Interviewer: The target is perlucin-like, from Asterias.

Target sequence: MHFLFDFKLLLLLAAIVHYGHAGCLCPLGWDAHRRHCYLYVEQPETFNTAESNCNAQAQGGRESHVTSVLDTDEAAFLAGYIQHGSAWIGLTDIAIEGNWVWQDGQPTGSQDWWYPNQPDNAAGIEDCVQMGANRGWNDYPCHYKLPYICKMLQRYQYRPH

Starting binder sequence: YTDSDLEEIDRLLDEMVAEGKSRAFIREELEAIVRNGSPDRAAVARIVLEDLDIDERERRRAQ

Designer: All structures and outcomes here are computed rather than measured, and real binding may differ.

Interviewer: What do Y1Q and L13F do to the binder?

Designer: They are predicted to impair binding. Y1, in the opening loop, makes a backbone hydrogen bond to target Q106, and L13, in helix 1, rests against target Y156. The candidate has no reliable pose, so crowding by the larger phenylalanine is only a guess.

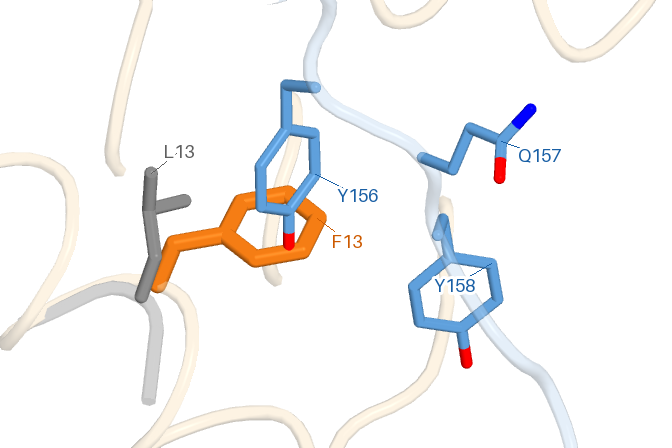
L13F laid onto the earlier pose near target Y156, Q157 and Y158, with the old side chain gray, the new one orange and target residues blue. Each close-up shows one of several predicted models, with close polar atoms joined by dashes; some don't hold up in repeat predictions, and the text doesn't count them.

Interviewer: How about Y1L, D10N and K21Q?

Designer: The predicted effect is neutral, so the starting design remains the running best. The pose shifts, and L1 gives up the bond to target Q106. N10 trades a salt bridge with target R35 for contact with target Y156, while Q21 keeps a backbone bond to target Y158. Gains and losses may cancel.

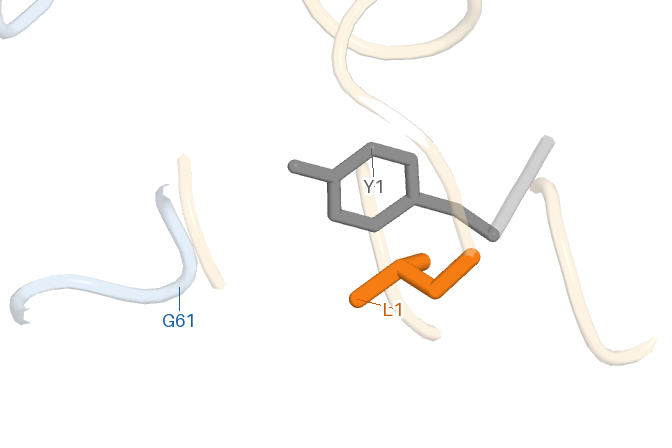
Y1L near target G61, with the old binder laid onto the new pose.

Interviewer: And D3E with I26L?

Designer: This candidate outperforms in silico and becomes the running best. The longer E3, in helix 1, settles against target L70, which aspartate only grazed. L26, in helix 2, lies against target Y158 as isoleucine did. Binder E50 also gains contact with target G60 and a hydrogen bond to the backbone of G61. Either mutation could be responsible.

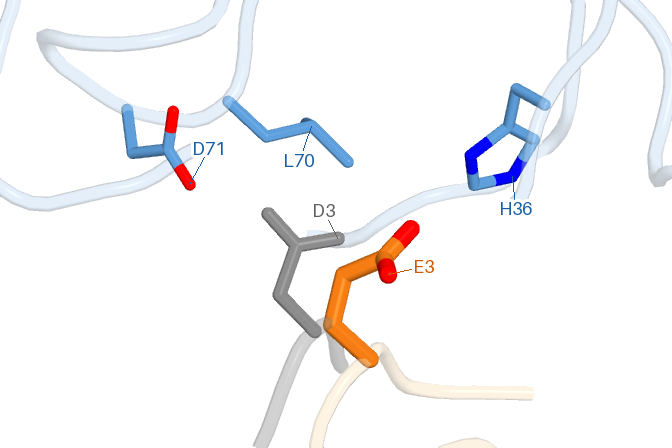
D3E beside target H36, L70 and D71.

Interviewer: What happens with L26Y and E50K?

Designer: They underperform badly in silico, and no dependable pose emerges. Tyrosine may be too bulky where leucine meets target Y158. In helix 3, lysine reverses the charge of E50 and cannot accept a hydrogen bond from the target backbone as glutamate can.

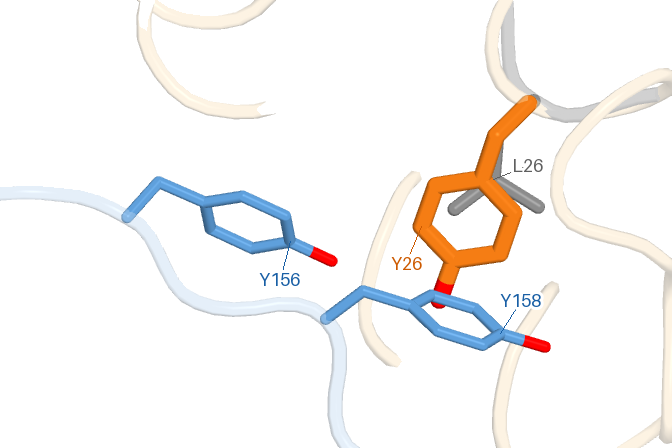
L26Y beside target Y156 and Y158.

Interviewer: Take L6V with A18V, both in helix 1.

Designer: That pair is inferior by the score. L6 leans on target R35 and L153, while A18 just brushes target H161. Valine is shorter than leucine and less suited to helices than either original residue, but the uncertain pose leaves the cause open.

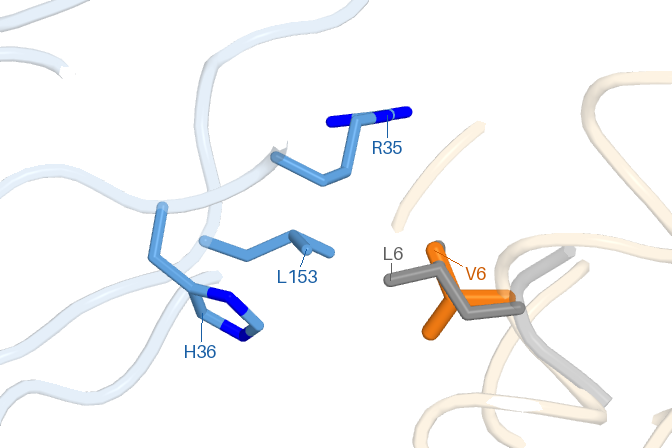
L6V laid onto the earlier pose beside target R35, H36 and L153.

Interviewer: What about A18P and E50Q?

Designer: The predicted effect is negative. P18 gains contact with target H161, but Q50 draws back from target G60 and loses the backbone bond to G61. That loss could matter, as could proline's tendency to disrupt a helix.

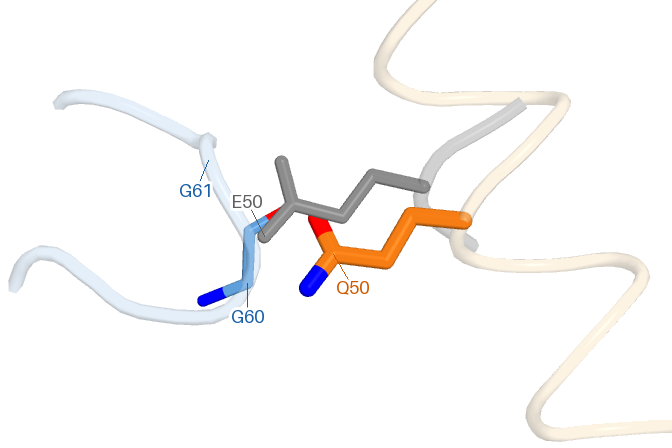
E50Q beside target G60 and G61.

Interviewer: How do E50Y and D51R fare?

Designer: They are predicted to impair binding severely, with no trustworthy pose. Besides replacing E50, they remove D51, which forms a salt bridge with target R62, lies against R155 and Y156, and hydrogen-bonds to the Y156 backbone. An arginine so close to the target's arginines would probably be repelled.

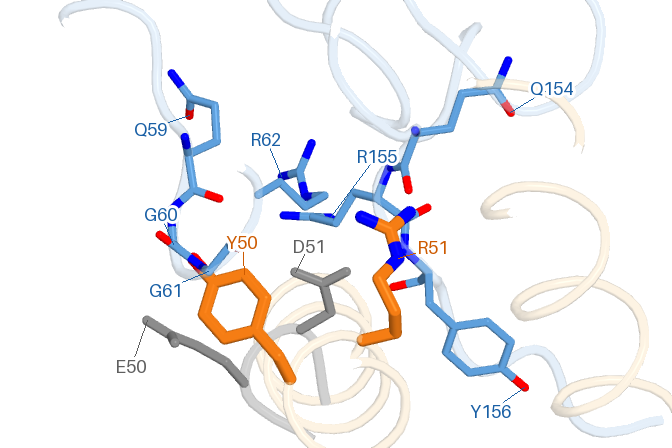
D51R and E50Y laid onto the earlier pose near target G60, G61, R62, R155 and Y156.

Interviewer: Suppose the mutations are D10M and D55Q.

Designer: The result is superior by the score, and both carry forward. M10 gives up the salt bridge but lays its flexible, nonpolar chain against target R35 and Y156, while binder E7 and D14 take over pairing with R35. In helix 3, D55 hardly reached the target. The longer Q55 nestles against target Q157 and Y158, hydrogen-bonding to the former and to the latter's backbone. Both changes plausibly help.

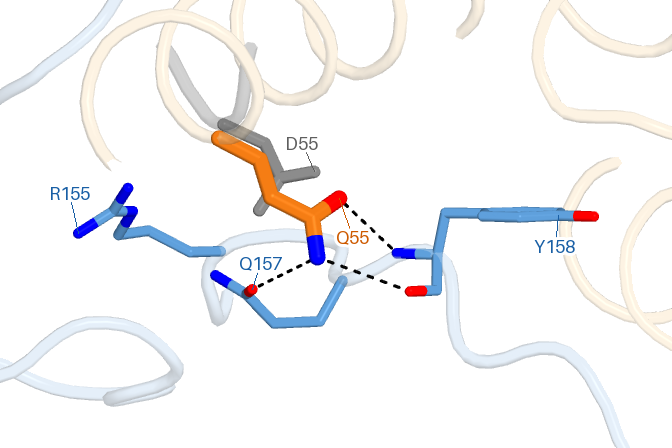
D55Q beside target R155, Q157 and Y158.

Interviewer: What comes of K21R and F25Y?

Designer: Predicted binding is essentially unchanged, and neither is kept. Loop position 21 bonds to target Y158 through its backbone, which arginine offers just as lysine does. Position 25, in helix 2, has no lasting target contact either way.

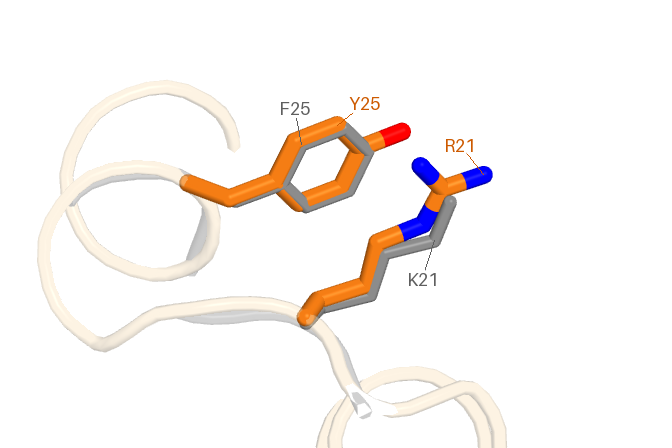
K21R and F25Y, with no target residue close enough to be drawn.

Interviewer: And R11D with V17A?

Designer: This candidate underperforms in silico. D11 adds a salt bridge to target R35 where arginine had no stable contact. However, the smaller A17, though still touching target Y158, offers it less surface, and binder M10 loses contact with target Y156. Thinner packing on the tyrosines may outweigh the new bridge.

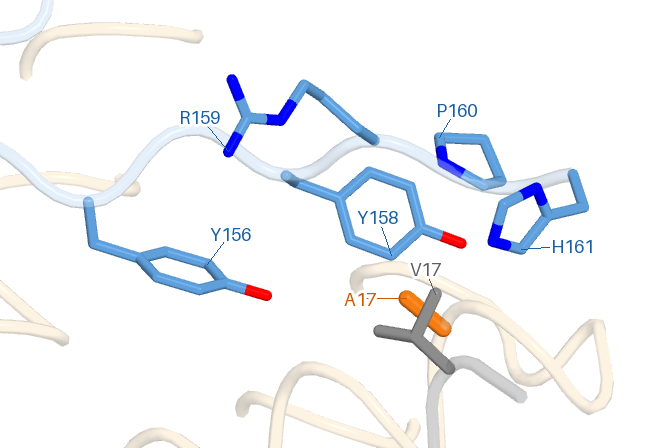
V17A near target Y156, Y158 and P160.

Interviewer: Where do L12R and R23L lead?

Designer: They are predicted to improve binding and join the running best. Position 12, in helix 1, stays clear of the target. L23, in helix 2, keeps arginine's backbone bond to target Y158 and its packing there. Leucine may suit the ring better, but the contacts do not explain the gain.

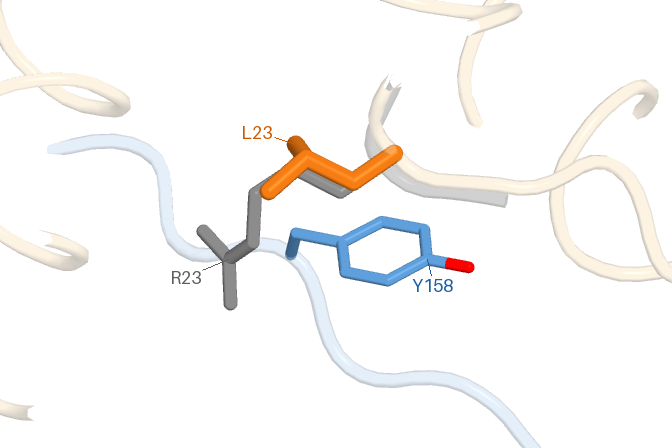
R23L beside target Y158.

Interviewer: What about L23Y and E58I?

Designer: The predicted effect is strongly negative. Y23 retains the contacts with target Y158, while I58, in helix 3, loses the salt bridge to target R155 and gains nothing. A bulky ring at 23 or an exposed hydrophobic group at 58 might be costly, but the contacts cannot settle it.

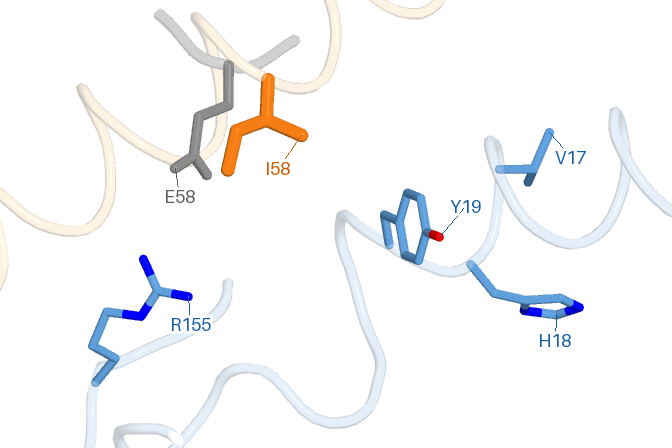
E58I near target V17, H18, Y19 and R155.

Interviewer: Consider Y1P, E56D and E58Q.

Designer: Together they outperform the running best in silico and replace it. P1 drops the bond to target Q106, position 56 remains out of contact, and Q58 merely skims target C24. The salt bridge to target R155 is therefore dispensable here. The pose shifts: binder E3 leaves target L70, E7 moves from target R35 to L153, L6 meets target R62, and D14 hydrogen-bonds to target Y156. This rearrangement may account for the gain.

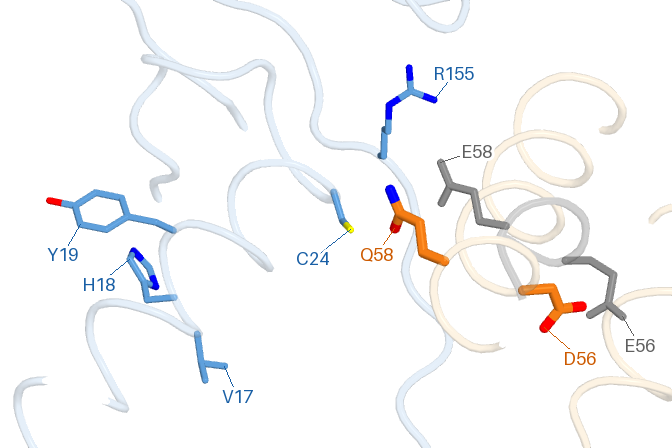
E58Q and E56D, with target residues including Y19, C24 and R155.

Interviewer: How does E7I do alongside R11D?

Designer: The predicted effect is positive, and both are kept. I7 gives target L153 a hydrophobic neighbor in place of a charged one. D11 turns a glancing contact with target R35 into a salt bridge, while binder D14 releases that arginine and L6 leaves target R62. R11D now appears in both a loss and a gain, which casts suspicion on its earlier partner, V17A, although the background differs.

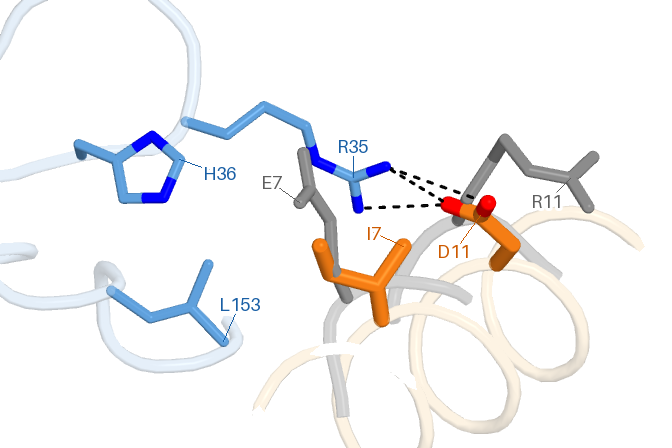
E7I and R11D beside target R35, H36 and L153.

Interviewer: What do M10Q and D51N do?

Designer: The candidate is far inferior by the score and lacks a credible pose. Q10 puts a polar amide where methionine meets target Y156, and N51 removes the charge that pairs with target R62. An amide at 10 was tolerated earlier, whereas both candidates replacing D51 fall sharply. That points toward the aspartate, though it is never changed alone.

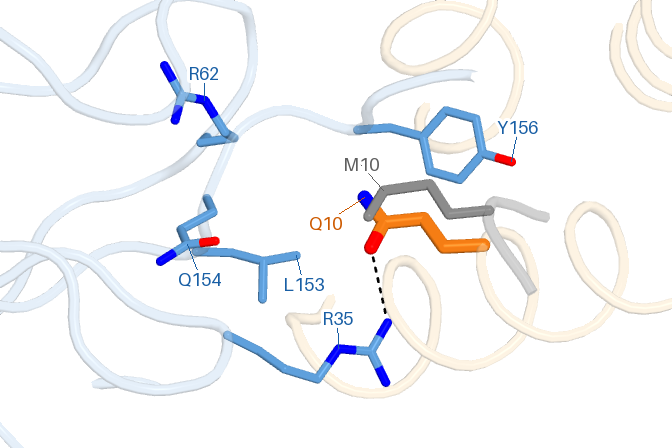
M10Q near target R35, R62, L153 and Y156.

Interviewer: And E29Q with D53E?

Designer: They perform on a par with the running best in silico and are not kept. Neither position 29 in helix 2 nor 53 in helix 3 holds a target contact before or after, which fits the result.

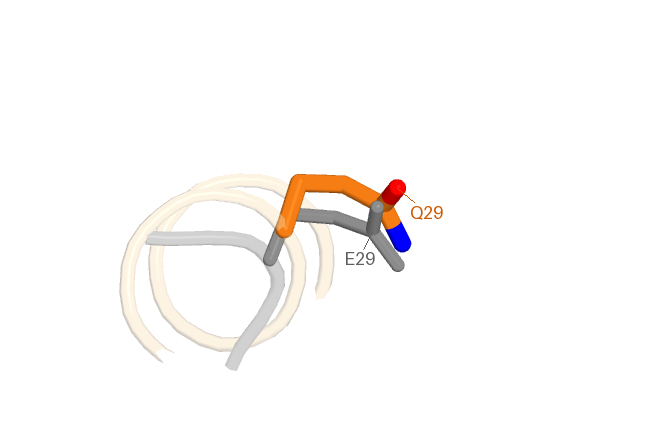
E29Q, with no target residue close enough to be drawn.

Interviewer: Which design is best overall?

Designer: The one carrying Y1P, D3E, E7I, D10M, R11D, L12R, R23L, I26L, D55Q, E56D and E58Q. It is predicted to bind far better than the start, with a confidently modelled interface.

Final sequence: PTESDLIEIMDRLDEMVAEGKSLAFLREELEAIVRNGSPDRAAVARIVLEDLDIQDRQRRRAQ

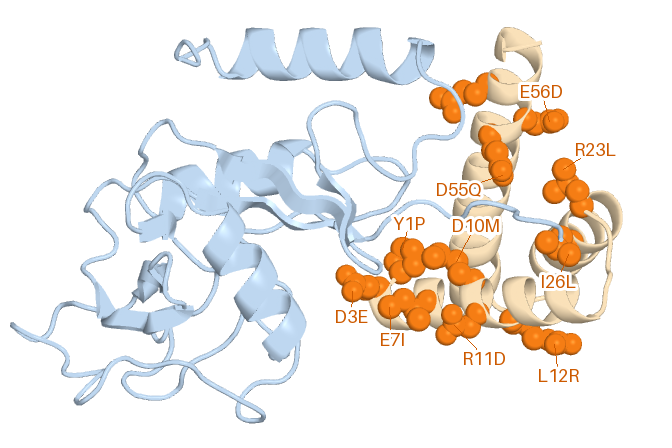
The final complex, with the target pale blue, the binder pale orange and side chains that differ from the start as orange spheres.

Interviewer: What does this target want from a binder?

Designer: The predictions favor nonpolar side chains around its exposed tyrosines: binder M10, L13, V48 and L52 on target Y156, and binder V17, L23 and L26 on target Y158. Target L153 takes similar cover from binder L6 and I7.

They also favor acids facing its arginines, with binder D51 at target R62 and binder D11 at target R35. Hydrogen bonds complete the interface, from binder E3, D14, Q55 and Q58 to target H36, Y156 and the backbones of Y158 and H21, respectively. Binder E50 also seems worth keeping.

Because the mutations come in groups, the cautions are inferences: avoid replacing D51, shrinking L6 or V17, putting aromatic rings at 13, 23 or 26, or placing a hydrophobic side chain at 58.